# Designing a nanobody against a DUF2795 protein

The target is a DUF2795 domain-containing protein from Micromonosporaceae.

Target sequence: MDTVTRSELVDHIEFAFATGAVTKADLLAAAAASNARPQVVVAVQQLPDQTFATVRDLWRHLADMPIGG

Starting nanobody, numbered sequentially along the chain: QVQLQESGGGLVQAGGSLRLSCTTSGFTSRIYALSWFRQAPGEEREFVGAISWRFGITDYADSVKGRFTISRDNAKNTFYLQMNSLKTEDTAVYYCAANLYFYSDDADEIDYWGQGTQVTVSS

Folding the sequences together gives this model.
Amino acid sequence: MDTVTRSELVDHIEFAFATGAVTKADLLAAAAASNARPQVVVAVQQLPDQTFATVRDLWRHLADMPIGG
Amino acid sequence: QVQLQESGGGLVQAGGSLRLSCTTSGFTSRIYALSWFRQAPGEEREFVGAISWRFGITDYADSVKGRFTISRDNAKNTFYLQMNSLKTEDTAVYYCAANLYFYSDDADEIDYWGQGTQVTVSS
């Protein structure tokens, strides 16, 4: 399946938040470290260049991303 | 059948503390996150905080940061909301909630709800 889901995204990048707020670069590093598919990396690259306090802050930037399951 | 059961609600004076528990059962797959929401009379359900399953990462609404702490006991399938420095504004029915795939502060995106437990903070 080529579609990235919210479930798949958090599986690869949630751990980046373990120490607090993260940057887009931190999320890209987390996706790489967890061997995320290229489509996941592309989805992270579409996020704005800002600090994200928690996983909750991502969804307003990814409104079209399906939940998954 | 997935079930969430809250306990520990009650009456407490402002400035006091209370600990809520949520016991989970009936999940055949791993829960992604467990959350607390609250609802005051005449209001919509409001996100209080969450803990992720895999890494134990906690997240709190600004109104409760520094006063509330979420923790989890995997051996007992229970997670907790420790509420300190309680204010009358914290009076609400508190719900535990679960998501299988991601978590959100939007009540419409919650997969499972408990029945709720009343917390009343008196002045």
């Amino acid at each position: 399946m080529d579609t990235v889901t919210r479930s798949e995204l958090v599986d690869h990048i949630e751990f980046a938040f373990a120490t607090g707020a993260v940057t887009k670069a931190d999320l890209l590093a987390a996706a790489a470290a967890s061997n995320a598919r290229p489509q996941v990396v592309v989805a992270v690259q579409q996020l704005p260049d800002q600090t994200f306090a928690t996983v909750r802050d991502l969804w307003r930037h990814l409104a079209d991303m399906p939940i998954g399951g | 059948q997935v079930q969430l059961q809250e306990s520990g609600g009650g009456l407490v004076q402002a400035g006091g503390s209370l600990r809520l528990s949520c016991t989970t059962s009936g999940f055949t797959s791993r829960i992604y996150a467990l959350s607390w929401f609250r609802q005051a009379p005449g209001e919509e359900r409001e996100f209080v905080g969450a803990i992720s399953w895999r890494f134990g990462i906690t997240d709190y609404a600004d109104s409760v940061k520094g006063r509330f702490t979420i923790s989890r006991d995997n051996a007992k399938n229970t997670f907790y909301l420790q509420m300190n420095s309680l204010k009358t504004e914290d009076t609400a029915v508190y719900y535990c909630a679960a998501n299988l795939y991601f978590y959100s502060d939007d009540a419409d995106e919650i997969d499972y709800w408990g029945q709720g437990t009343q917390v009343t903070v008196s002045s």

Every structure and binding effect described here is computed, not measured.

## Trial 1

How does p.Asp105Gln affect the binder's affinity for the target?

Predicted affinity decreases. Asp105, in the binder's CDR3, lies against target Arg56 and forms a salt bridge with it. Glutamine is polar but uncharged, and the variant cannot be placed reliably on the target. Losing the charge pair is the likely cost. The starting design remains the incumbent.

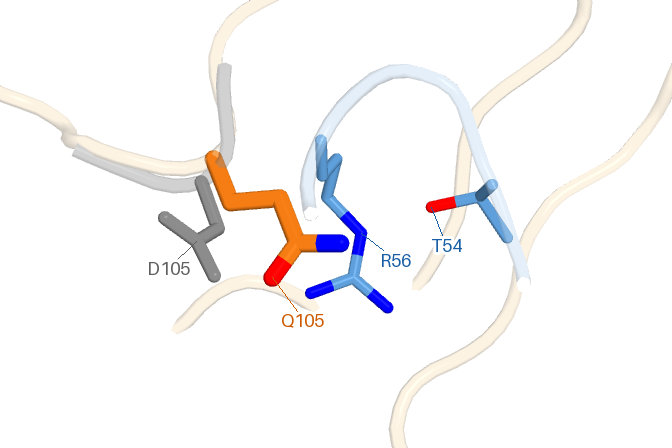
The p.Asp105Gln variant laid onto the earlier pose, with the old side chain gray, the new one orange and target Thr54 and Arg56 blue. In every panel, a dashed line is a polar contact in that particular model; a bond that most other predictions lack is treated as absent in the text.

## Trial 2

Which should bind more strongly, the p.Asp105Trp variant or the incumbent?

The incumbent is predicted to bind more strongly, and it stays. Tryptophan could in principle stack against target Arg56, but no dependable binding mode emerges. Aromatic bulk seems a poor substitute for the aspartate's salt bridge.

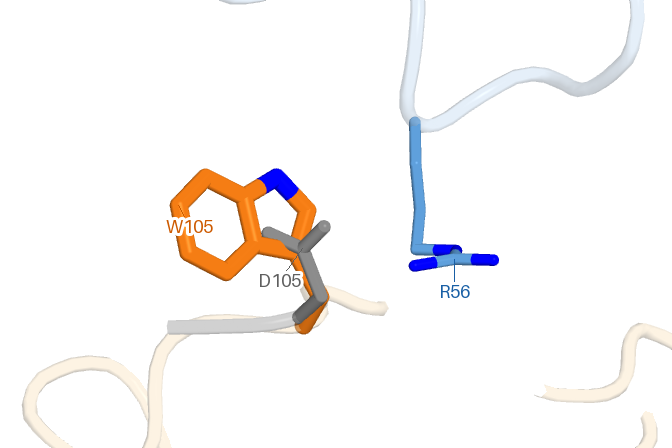
The p.Asp105Trp swap beside target Arg56.

## Trial 3

Might the p.Asp59Leu variant be expected to bind more poorly?

Yes, poorer binding is expected, so the swap is dropped. Binder Asp59, in CDR2, rests against target Thr54 and Arg56, hydrogen bonding to the first and forming a salt bridge with the second. Leucine has a similar shape but can make neither bond, which may explain why the variant's placement is uncertain.

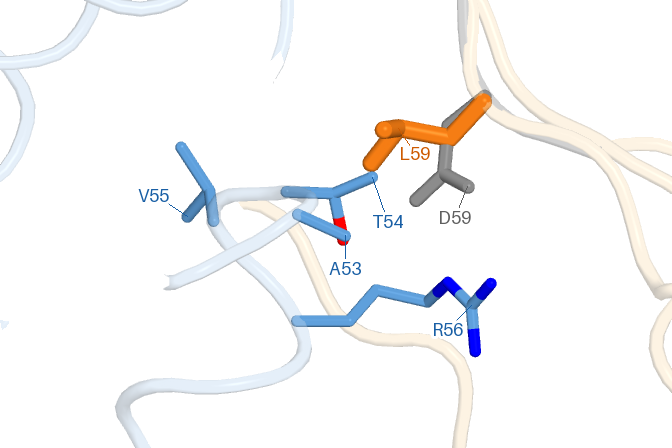
The p.Asp59Leu variant laid onto the earlier pose, near target Thr54, Val55 and Arg56.

## Trial 4

Would p.Tyr32Val be a gain or a loss for binding?

It is a predicted loss, and the incumbent stands. Tyr32, in the binder's CDR1, contacts target Val10 and Glu14 and hydrogen bonds to the glutamate. The variant yields no trustworthy complex, plausibly because valine is much shorter and has no polar group to offer.

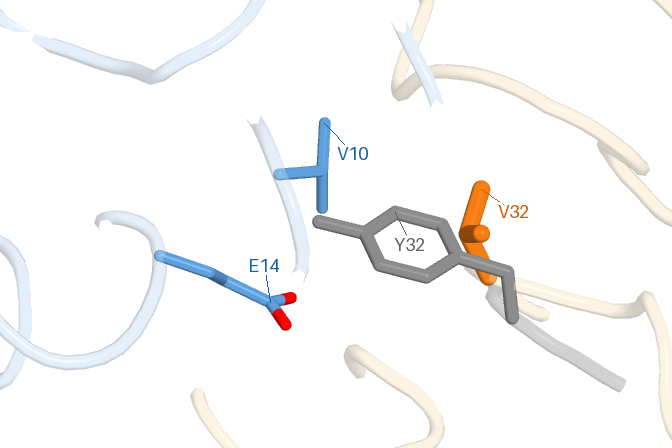
The p.Tyr32Val swap with target Val10 and Glu14.

## Trial 5

Would the p.Asn99Phe variant bind better or worse than the incumbent?

It is predicted to bind better and becomes the incumbent. Neither asparagine nor phenylalanine at this CDR3 position touches the target consistently, so the contacts do not explain the gain. The ring might help support the binder's own loop, but that is conjecture.

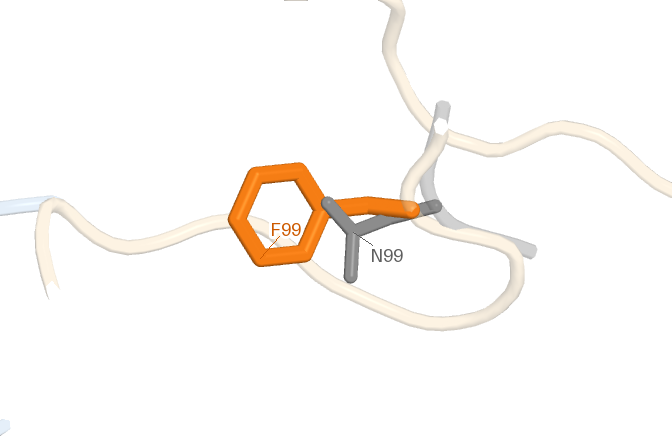
The p.Asn99Phe swap, with no target residue near enough to draw.

## Trial 6

What does p.Phe102Ile do to affinity?

Predicted affinity falls sharply, and phenylalanine stays. Binder Phe102, in CDR3, nestles against target Arg6, Trp59 and Ile67. Isoleucine is also hydrophobic, yet the variant has no reliable bound arrangement. A flat ring probably suits the arginine and tryptophan better than a branched chain does.

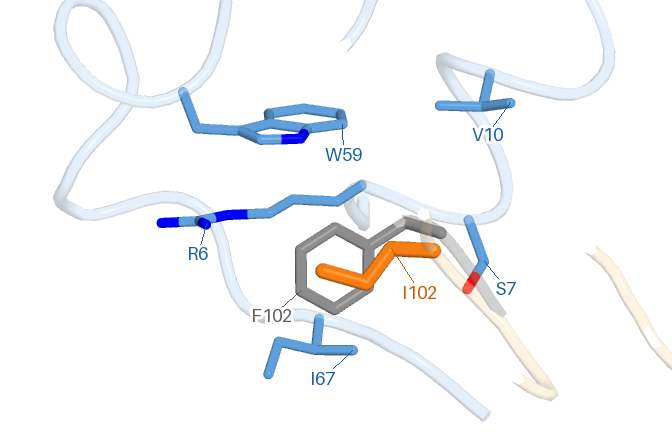
The p.Phe102Ile swap among target Arg6, Ser7, Val10, Trp59 and Ile67.

## Trial 7

How does p.Ser104Val rank against the incumbent?

The incumbent is predicted to bind far more strongly and is retained. Binder Ser104, in CDR3, only grazes target Arg56 and Trp59, and the valine variant cannot be positioned with confidence. Such light contact does not explain so large a loss. Valine's branching may crowd the site or distort the loop.

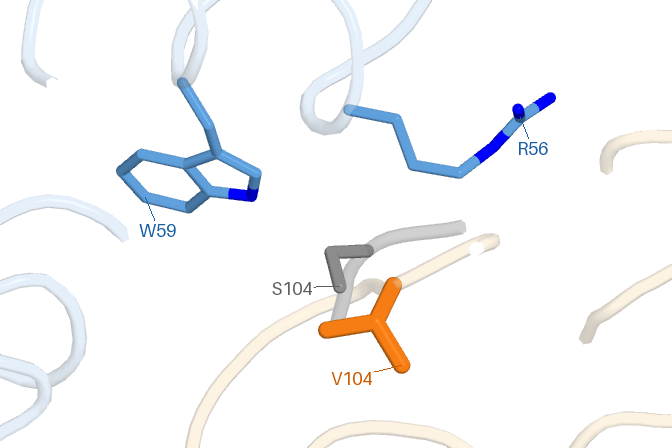
The p.Ser104Val swap near target Arg56 and Trp59.

## Trial 8

Is poorer binding to be expected from p.Phe102Tyr?

Yes, predicted binding is poorer, so the incumbent holds. Tyrosine keeps the phenylalanine's contacts with target Arg6, Trp59 and Ile67 and adds Val10, so no lost contact accounts for the result. Its hydroxyl may be costly to bury in these largely nonpolar surroundings.

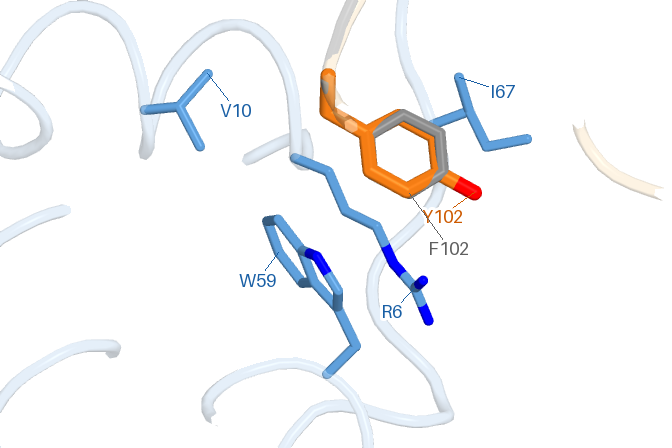
The p.Phe102Tyr swap among target Arg6, Val10, Trp59 and Ile67.

## Trial 9

Does binding stand to gain or lose from p.Phe55Lys?

A large loss is predicted, and the swap is discarded. Binder Phe55, in CDR2, lies against target Glu14 and Phe15. Lysine could conceivably pair with the glutamate, but no convincing complex results. This patch appears to prefer a broad nonpolar ring to a flexible, charged chain.

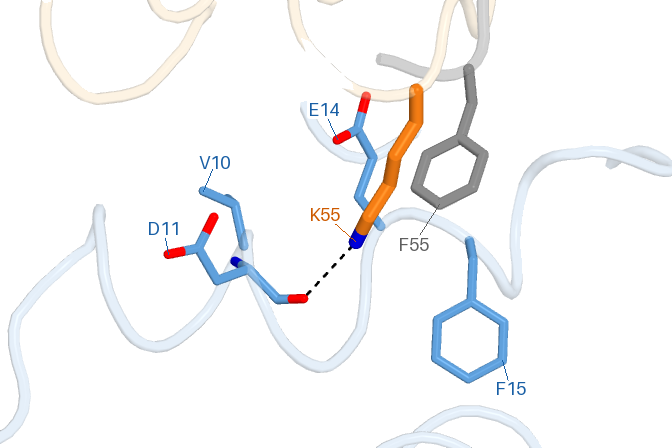
The p.Phe55Lys swap near target Val10, Asp11, Glu14 and Phe15.

## Trial 10

Would the p.Phe102Trp variant hold the target more or less tightly than the incumbent does?

It is predicted to bind less tightly, so phenylalanine is kept. Tryptophan still meets target Arg6, Trp59 and Ile67. However, binder Tyr101 loses its contact with target Ile67, and binder Glu109 loses its salt bridge to target Arg6. The larger ring seems to fit at its neighbours' expense.

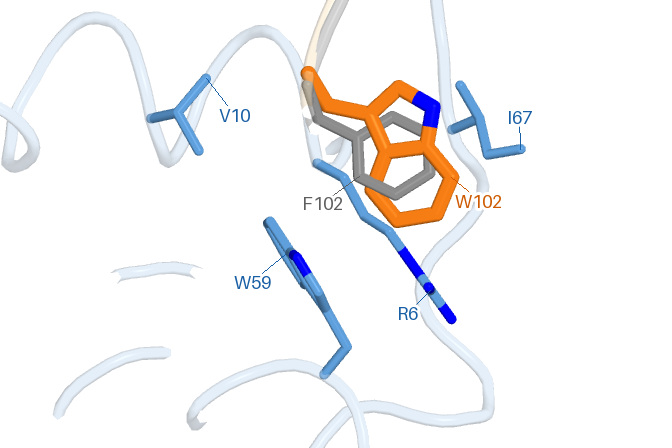
The p.Phe102Trp swap among target Arg6, Val10, Trp59 and Ile67.

## Trial 11

With Phe99 now in the binder, how does p.Asp105Gln affect affinity?

Predicted affinity drops steeply, and the incumbent is unchanged. The swap again removes the charge that pairs with target Arg56, and the variant's placement is again unreliable. Whatever binder Phe99 contributes, it does not appear to make that salt bridge dispensable.

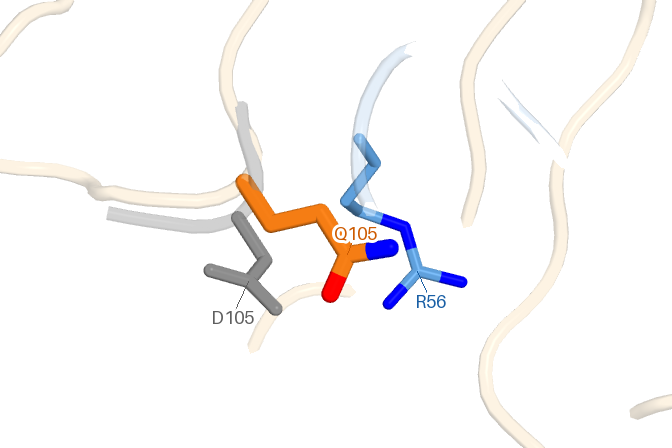
The p.Asp105Gln variant laid onto the earlier pose, beside target Arg56.

## Trial 12

Which should be the stronger binder, the p.Ile57Lys variant or the incumbent?

The incumbent is predicted to be much stronger and keeps its place. Binder Ile57, in CDR2, sits against target Glu14, Phe17 and Ala18, whereas the lysine variant has no clear binding mode. As at binder position 55, the nearby glutamate apparently cannot compensate for putting a charge on a mostly hydrophobic surface.

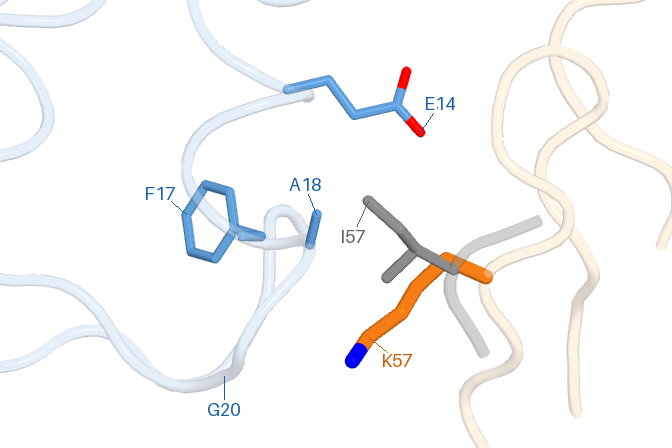
The p.Ile57Lys swap near target Glu14, Phe17, Ala18 and Gly20.

## Trial 13

Might the p.Tyr32His variant bind more poorly?

No, it is expected to bind better, and it becomes the incumbent, carrying Phe99 along. Histidine keeps the contact with target Val10 and the hydrogen bond to target Glu14, though it no longer presses against that glutamate. Binder Ile57 also gains a contact with target Phe15. The smaller ring may let CDR2 settle closer while preserving a bond that valine cannot make.

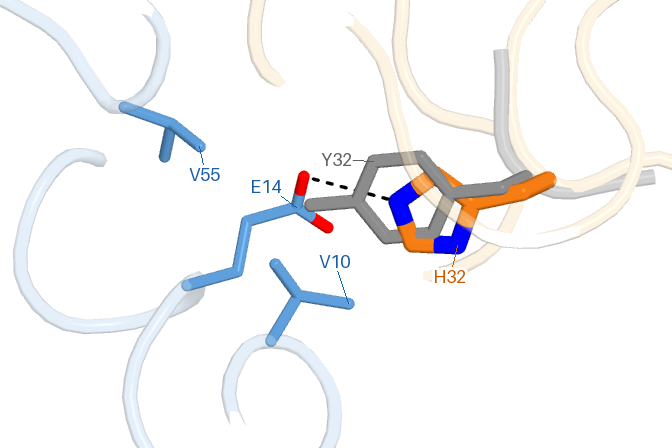
The p.Tyr32His swap with target Val10, Glu14 and Val55.

## Trial 14

Is p.Ser52Tyr likely to be a gain or a loss for binding?

The prediction is a heavy loss, so serine stays. Binder Ser52, in CDR2, hydrogen bonds to target Glu14 in the starting design and only brushes it in the incumbent. The tyrosine variant cannot be seated with any certainty, perhaps because there is too little room for a ring.

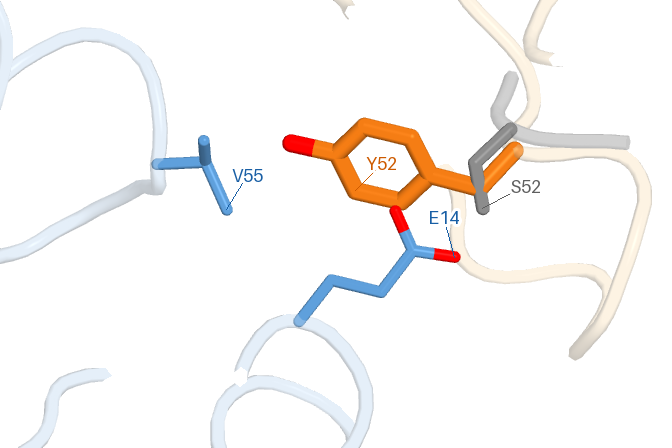
The p.Ser52Tyr swap near target Glu14 and Val55.

## Trial 15

Would the p.Phe102Thr variant bind better or worse than the incumbent?

It is predicted to bind far worse and is set aside. In the incumbent, Phe102 contacts target Arg6, Val10, Trp59 and Ile67, while threonine reaches only Arg6 and Trp59. Binder His32 also loses its hydrogen bond to target Glu14, and binder Ile57 parts from target Phe15. Although binder Glu109 picks up a contact with target Ile67, removing the ring seems to loosen the interface well beyond CDR3.

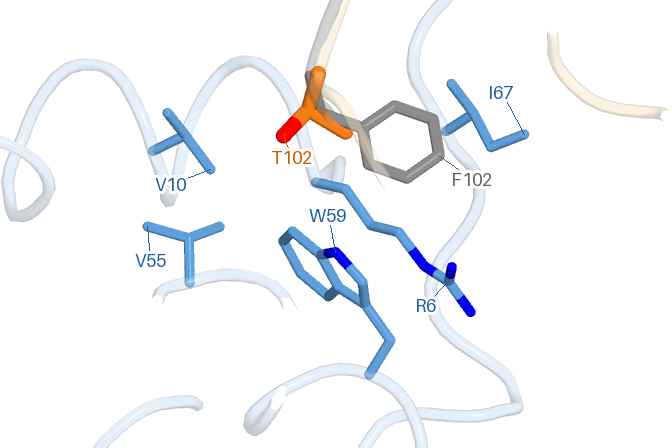
The p.Phe102Thr swap among target Arg6, Val10, Val55, Trp59 and Ile67.

## Trial 16

What effect does p.Trp53Leu have on affinity?

Predicted affinity increases, and the swap is kept. Neither tryptophan nor leucine at this CDR2 position makes lasting contact with the target, so the contacts leave the gain unexplained. An indirect effect on the loop's shape is possible.

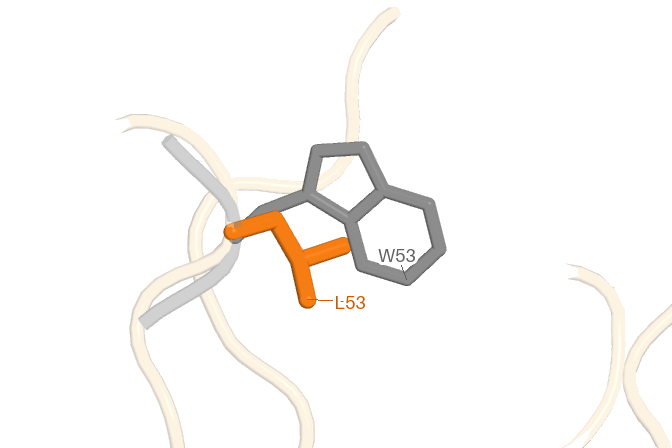
The p.Trp53Leu swap, with no target residue close enough to show.

## What this target wants from a binder

The best design combines p.Tyr32His, p.Trp53Leu and p.Asn99Phe. It is predicted to bind far better than the starting nanobody, and its interface is modelled with moderate confidence.

Final sequence: QVQLQESGGGLVQAGGSLRLSCTTSGFTSRIHALSWFRQAPGEEREFVGAISLRFGITDYADSVKGRFTISRDNAKNTFYLQMNSLKTEDTAVYYCAAFLYFYSDDADEIDYWGQGTQVTVSS

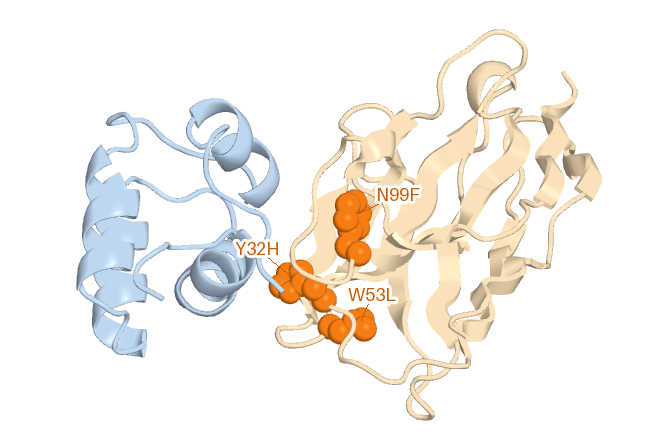
The whole final complex, with the target pale blue, the binder pale orange and the side chains that differ from the start as orange spheres.

The predictions favor aspartates at binder positions 59 and 105, both paired with target Arg56. At binder position 102 they favor phenylalanine, against target Arg6, Val10, Trp59 and Ile67. Tyrosine and tryptophan do worse there, and isoleucine and threonine far worse. Around target Glu14, they favor histidine at binder position 32 and a small serine at 52 as hydrogen-bond partners, with hydrophobic binder residues Phe55 and Ile57 together covering target Phe15, Phe17 and Ala18.

Other contacts in the final model are untested by swaps. Binder Phe47, Tyr60 and Tyr103 also engage target Arg56, and binder Tyr101 lies against target Ile67 and Gly69. Binder Arg54 and Glu109 form salt bridges with target Asp11 and Arg6, respectively.

Outside direct contact, the predictions favor binder Leu53 and Phe99, for reasons that remain open. They weigh against removing the binder's charge at 59 or 105, replacing its phenyl ring at 102, or introducing lysine at 55 or 57, valine at 32 or 104, or tyrosine at 52.